Designing a nanobody against a DNA-binding transcriptional regulator

The site on this DNA-binding transcriptional regulator mixes greasy helical side chains with charged residues and the polar backbone of a short loop. A binder has to cover the nonpolar surface while compensating the polar groups that lose their water.

Target sequence: MKQRPAPRESTDVAASLKMLSEALACLEAPGAVEAFLRDLCTPAELEAMSDRWRVVPLLVKGVPYREIHDLTQVSVTTIGRVARTLEHGAGGYAAALREQSSRPVESH

Starting nanobody: QLQLVESGGGLVQAGGSLRLSCTASGSVLVMGWFRQGPGKEREFVAVINILVGMTYYVDSVKGRFTISRDNAKNTLYLQMNSLKSEDTAVYYCAAKISMAKQDYYWGKGTRVTVSS

Predicted structure:
Amino acid sequence: MKQRPAPRESTDVAASLKMLSEALACLEAPGAVEAFLRDLCTPAELEAMSDRWRVVPLLVKGVPYREIHDLTQVSVTTIGRVARTLEHGAGGYAAALREQSSRPVESH
Amino acid sequence: QLQLVESGGGLVQAGGSLRLSCTASGSVLVMGWFRQGPGKEREFVAVINILVGMTYYVDSVKGRFTISRDNAKNTLYLQMNSLKSEDTAVYYCAAKISMAKQDYYWGKGTRVTVSS
Repeated sequence: MKQRPAPRESTDVAASLKMLSEALACLEAPGAVEAFLRDLCTPAELEAMSDRWRVVPLLVKGVPYREIHDLTQVSVTTIGRVARTLEHGAGGYAAALREQSSRPVESH
Repeated sequence: QLQLVESGGGLVQAGGSLRLSCTASGSVLVMGWFRQGPGKEREFVAVINILVGMTYYVDSVKGRFTISRDNAKNTLYLQMNSLKSEDTAVYYCAAKISMAKQDYYWGKGTRVTVSS
């Protein structure tokens, strides 16, 4: 099981992801985060990310996949992937949901 | 397989209260209550998502029903207050052991009758 020496690109990716995460964490307002995401991502990337997030609250409420698809037009394959990420992922979706539920409601 | 045993149903006058219980035989990620009234389809009532620690209710029971769980006893409760005749139904405990599976495990149901 020997491999040729090579640059350690996985370490570079982890460091780059940490830098990106720190930049996002400095943004306090939803408008600033949205502007950052629009600069960072293509329109297709934004749509894909928005689709996944729309599915998350519906899944935790126990809404059936068919109804989630009808409400969001997100494919059942993507819904299943989001469900697996909720259960086995890094915990980021759950953390975001809890933060949203603990914030004061503001209405104008 | 996962077993769900409900109790607490009965006959009660409008405006009254009942508390339903459901004990699960194993670990679950989602537990909740559904109900089926006479001649109606089974409908969602309330759920607790144990994975994220949040609860959800159908609009018609908000403020009147409270879902809660005793982790030590692996038991789900539904406190039903200010009962109305339209709450008459067989109440089913339901659970999921995984977010990836669509199907709920179901209890046998417990009957709630609200007399006007």

The structures and binding effects described here are computed estimates, and only experiments could confirm them. Numbering runs sequentially along each chain, not by an antibody scheme. Target residues are marked as such, and all others belong to the nanobody. Each variant is made from the template, the best design so far, and compared with it.

1. What does A100M do to the starting design? Result: The variant is predicted to bind more tightly and becomes the template. A100 hydrogen-bonds to target Y65 through its backbone, whereas M100 lies against target A83, R84 and H88. The long, flexible side chain probably covers helical surface that alanine cannot reach.

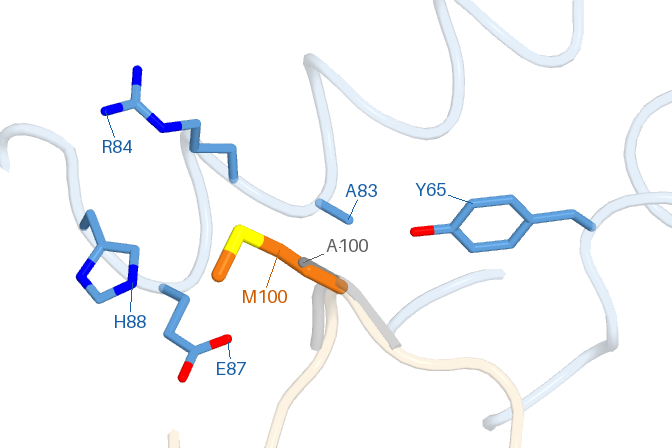
A100M with target Y65, A83, R84, E87 and H88, showing the old side chain in gray, the new one in orange and the target residues in blue. Only one of the repeated predictions is pictured each time, with dashes for its possible hydrogen bonds; the text follows the consensus of the predictions, so the two can differ.

2. How do V47Y and L51P fare together? Result: The variant ranks far worse and is dropped. In the template, V47 grazes target K61 and L51 rests on target L86, but the variant cannot be placed reliably. Tyrosine may crowd the interface, or proline may distort its loop.

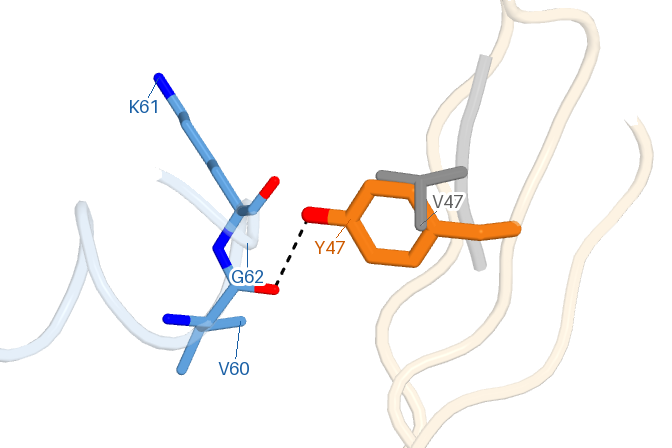
V47Y with target V60, K61 and G62.

3. What follows from N49Y? Result: Predicted affinity falls sharply, and the template stays. N49 sits against target V60 and hydrogen-bonds to its backbone, while the tyrosine variant has no dependable binding orientation. A large ring probably cannot reproduce the close polar fit of the small amide.

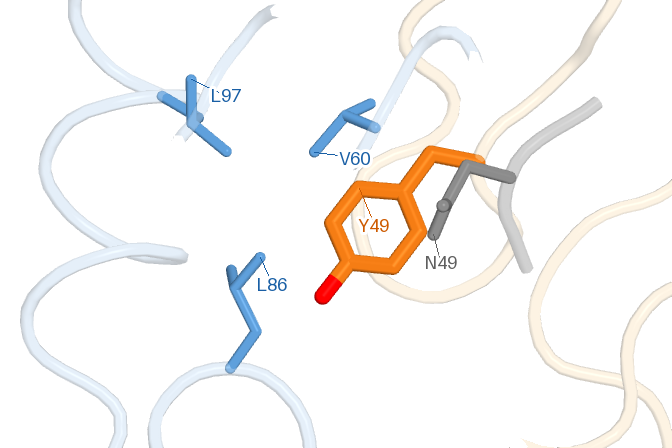
N49Y with target V60, L86 and L97.

4. What happens when N49L is paired with S98Q? Result: The variant is predicted to bind much more weakly and is discarded. The edits replace side chains that hydrogen-bond to the backbone of target V60 and to target E87, respectively, and no convincing complex emerges. Disturbing either bond could be responsible.

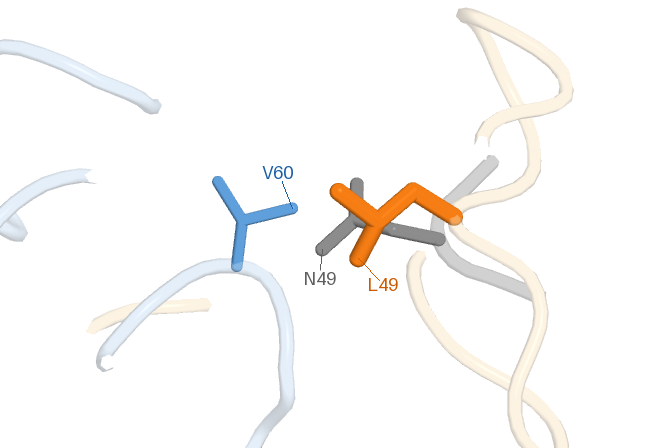
N49L with target V60, the variant overlaid on the template's pose.

5. Does V52I change the ranking? Result: It ranks about the same, so V52 stays. Both side chains contact target V60 and A94. The variant adds a hydrogen bond from the I52 backbone to target R98 and contact between Y104 and target G62, but these bring no evident benefit.

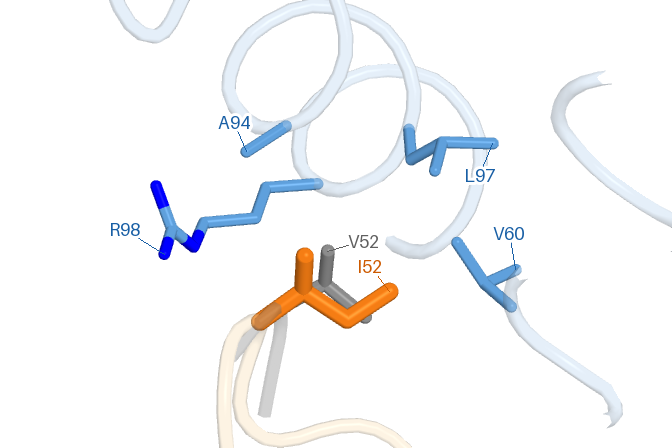
V52I with target V60, A94, L97 and R98.

6. What is the effect of L29T with I97P? Result: Predicted affinity rises, and both edits enter the template. L29 only leans on target E87, whereas T29 hydrogen-bonds to it. Position 97 skims the same glutamate before and after. A hydroxyl may suit the carboxylate better, and proline may stiffen its loop, but their contributions cannot be separated.

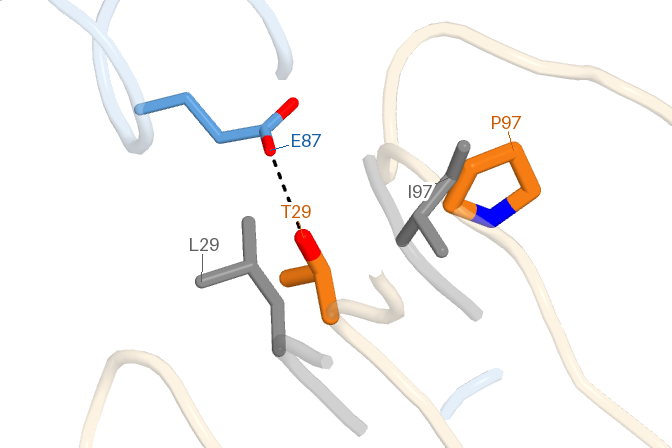
L29T and I97P with target E87.

7. How does a variant with T29V and V30I compare? Result: Predicted affinity holds roughly level, and the template is kept. V29 cannot make threonine's hydrogen bond to target E87, and M99 loses contact with target L86. I30 brushes target L59 as well as target G62. Either the lost interactions matter little or the second edit offsets them.

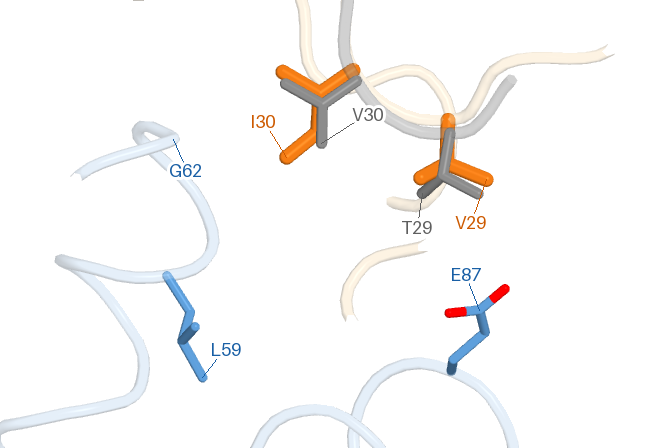
V30I and T29V with target L59, G62 and E87.

8. What comes of Y104W? Result: The variant ranks better and becomes the template. Tryptophan keeps tyrosine's packing and hydrogen bond at the backbone of target G62 and also reaches target P64. Elsewhere, K96 meets target G62 and hydrogen-bonds to its backbone, and V52 contacts target L97, although T29 loses its bond to target E87. The broader ring plausibly seats the nanobody better on the target loop.

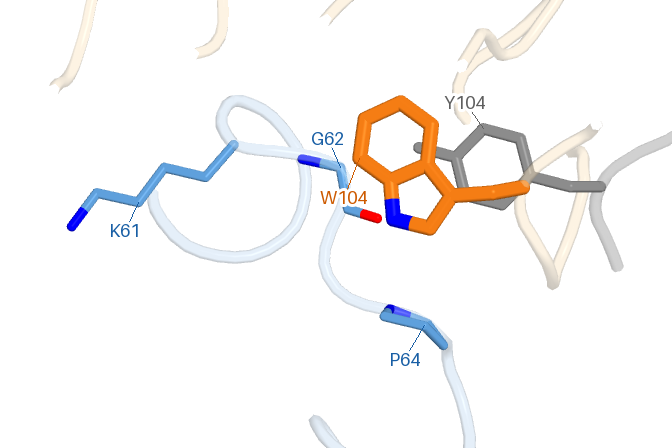
Y104W with target K61, G62 and P64.

9. How does the design respond to Q102L? Result: It is predicted to bind far more weakly, so Q102 is retained. Leucine still lies against target Y65, but the hydrogen bond between their backbones disappears. The M100 backbone also loses its bond to target Y65, and W104 leaves target P64, suggesting that the loop settles differently.

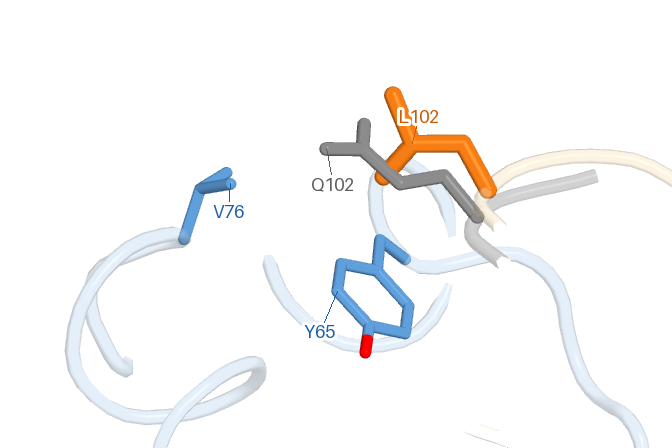
Q102L with target Y65 and V76.

10. What about Q102P? Result: The ranking hardly moves, and the template stays. Like glutamine, proline contacts target Y65 and preserves the hydrogen bond between the backbones. Read alongside leucine, this suggests that main-chain geometry matters more here than the glutamine amide.

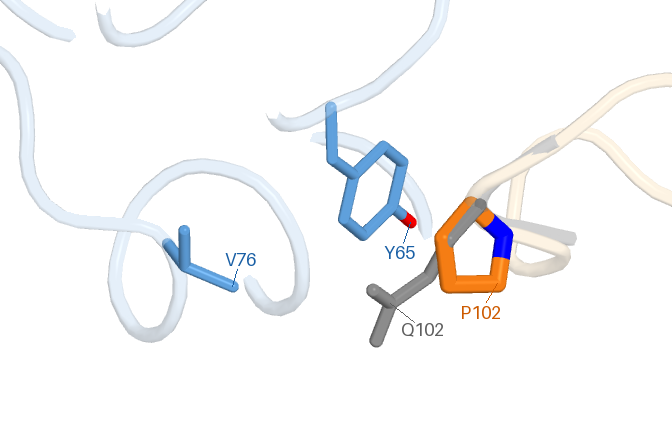
Q102P with target Y65 and V76.

11. What happens when N49Y is combined with Y56S? Result: Predicted affinity falls steeply, and neither edit is kept. In the template, N49 bonds to the backbone of target V60, and Y56 covers target V60 and K61. The variant's placement is uncertain. Since N49Y alone does similar damage, the effect of Y56S is unknown, except that it offers no rescue.

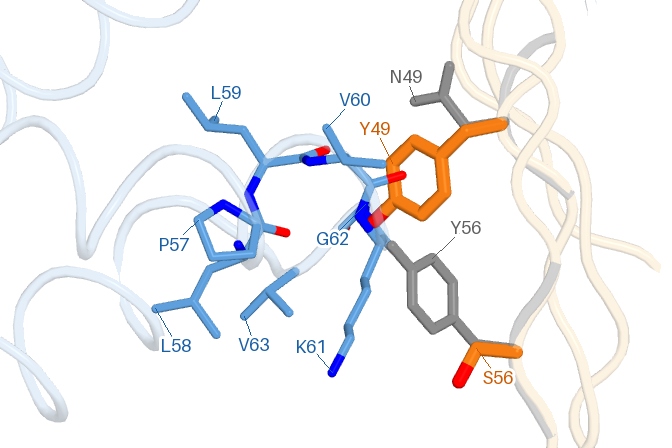
N49Y and Y56S with target residues P57 through V63, the variant overlaid on the template's pose.

12. Does G53P make a difference? Result: Predicted binding is essentially unchanged, and G53 remains. Neither residue makes lasting contact with the target. The L51 backbone loses a hydrogen bond to target R98, apparently at little cost.

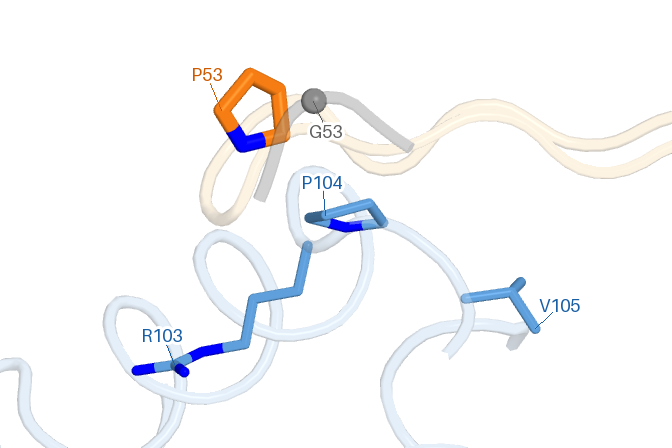
G53P with target R103, P104 and V105.

13. How do the charged edits S98D and W104R fare? Result: The variant ranks about level and is not adopted. S98 hydrogen-bonds to target E87, whereas D98 presses a like charge against it. R104 keeps the bond to the backbone of target G62 and the contact with target P64, and M100 gains contact with target E87. The expected repulsion may be small or masked by the other changes.

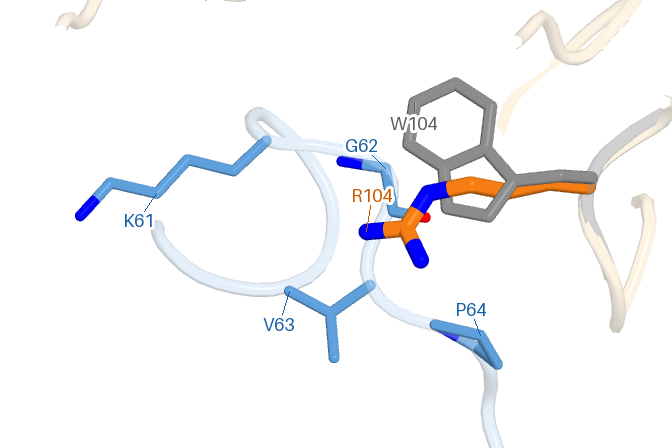
W104R with target K61, G62, V63 and P64.

14. What do N49L and W104L do together? Result: The variant is predicted to bind more weakly, and the template stands. L49 moves from target V60 to target L86, while L104 touches target G62 but not target P64. Neither leucine side chain can hydrogen-bond to the target backbone, a likely cost. The nanobody shifts, gaining contacts such as F44 with target K61 and losing others such as V52 with target L97.

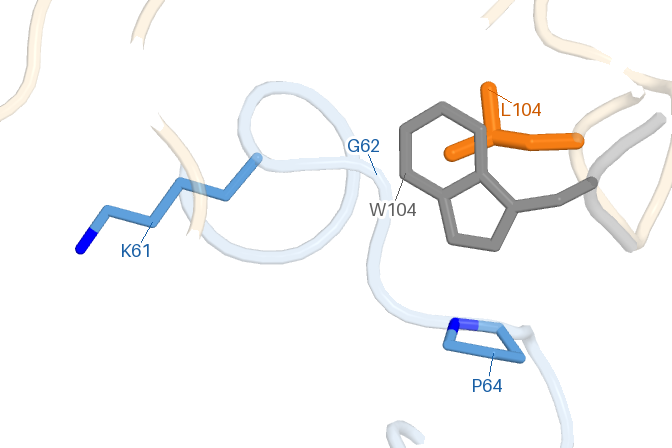
W104L with target K61, G62 and P64.

15. Where does G53N rank? Result: It comes out about even, so glycine is kept. Asparagine likewise finds no consistent partner on the target. The neighboring V52 trades target L97 for target A94, seemingly a fair exchange of nonpolar contacts.

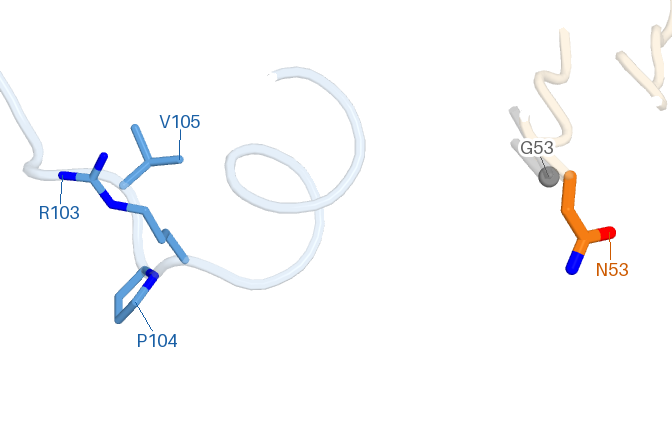
G53N with target R103, P104 and V105.

16. What is the effect of M54L with K101V? Result: The variant is predicted to bind more tightly, and both edits join the template. M54 only brushes target L97 and S101, whereas L54 settles against them. Position 101 has marginal contact with target Y65 as either lysine or valine. Leucine's closer fit is a plausible cause, though K101V may contribute.

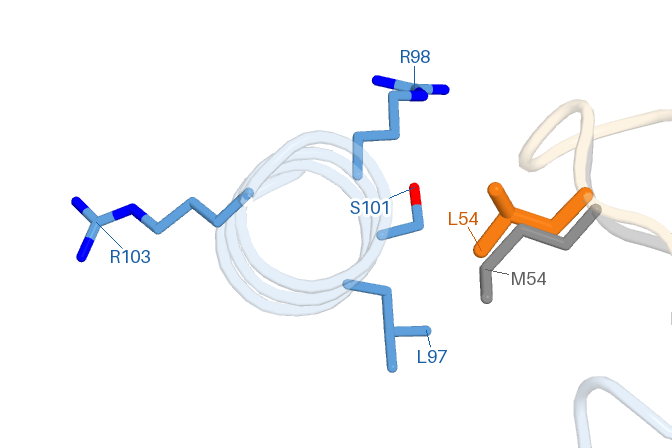
M54L with target L97, R98, S101 and R103.

17. How does Q102P behave with V101 beside it? Result: Predicted affinity stays about the same, and Q102 remains. Proline preserves both the packing and the main-chain hydrogen bond with target Y65, so the new neighbor does not appear to alter what this position accepts.

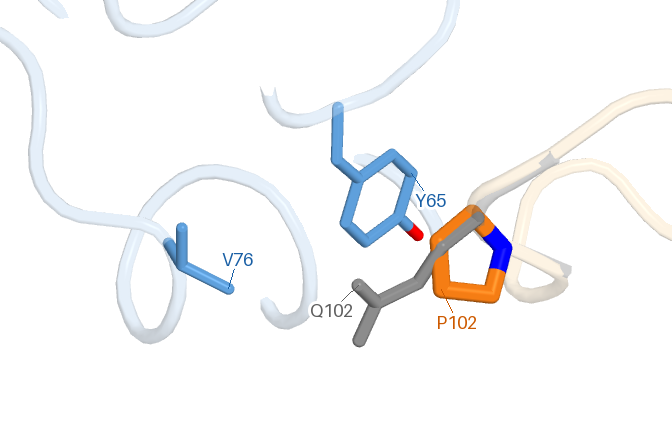
Q102P with target Y65 and V76.

18. What follows from the aromatic edits L51Y and S98F? Result: The variant ranks far worse and is set aside. Y51 exchanges contact with target E87 for a hydrogen bond to the backbone of target L86. F98 lies against target E87 without serine's hydrogen bond. Although the M100 backbone gains a bond to target E87, bonds from K96 to the backbone of target V63 and from the M99 backbone to target Y65 vanish. Either ring may be unsettling its neighbors.

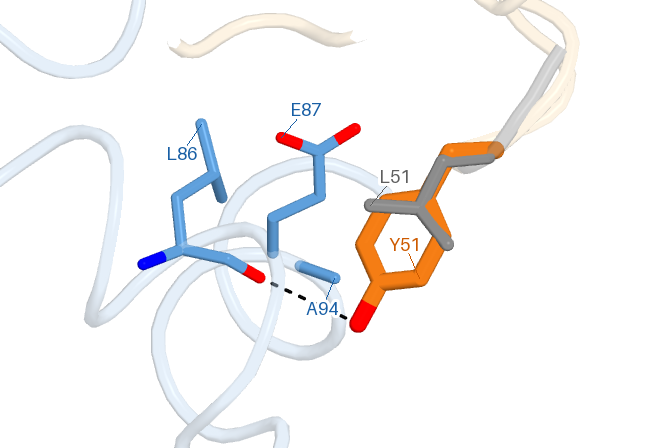
L51Y with target L86, E87 and A94.

The best design is variant 16, which carries L29T, M54L, I97P, A100M, K101V and Y104W. It ranks far better than the start, and its interface is predicted with confidence.

Final nanobody: QLQLVESGGGLVQAGGSLRLSCTASGSVTVMGWFRQGPGKEREFVAVINILVGLTYYVDSVKGRFTISRDNAKNTLYLQMNSLKSEDTAVYYCAAKPSMMVQDWYWGKGTRVTVSS

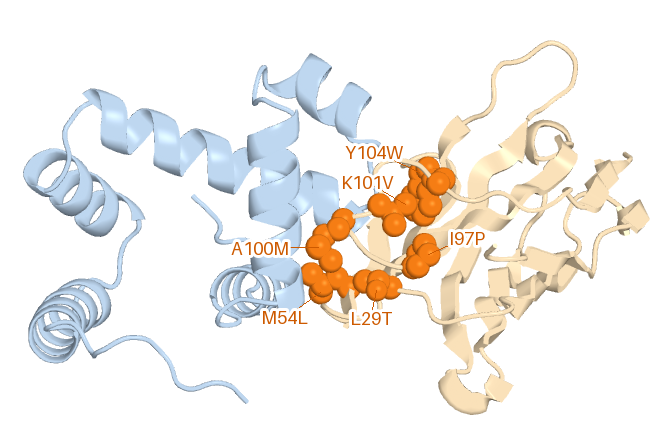
The final complex, with the target in pale blue, the nanobody in pale orange and the side chains that differ from the start as orange spheres.

The predictions favor a binder that hydrogen-bonds to the backbone in and around the target's short loop. N49 serves target V60, K96 serves target G62 and V63, and the main chain at 102 pairs with target Y65. Position 49 appears to need its small amide, while 102 accepts glutamine or proline. Position 104 favors a large hydrogen-bond donor, such as tryptophan, that bonds to target G62 and reaches target P64.

Around these bonds, the predictions favor nonpolar side chains on the helices. M99 contacts target L59, V60, L86 and E87, and M100 covers target A83, R84 and H88. V47, V52 and Y56 surround target V60 and K61, while L54 meets target L97 and S101. Beside target E87, L51 supplies packing and S98 a small polar partner.

The clearest edits to avoid are N49Y and Q102L. Pairs that place leucine at 49, proline or tyrosine at 51, or a bulky residue at 98 also rank worse, although no variant isolates those edits.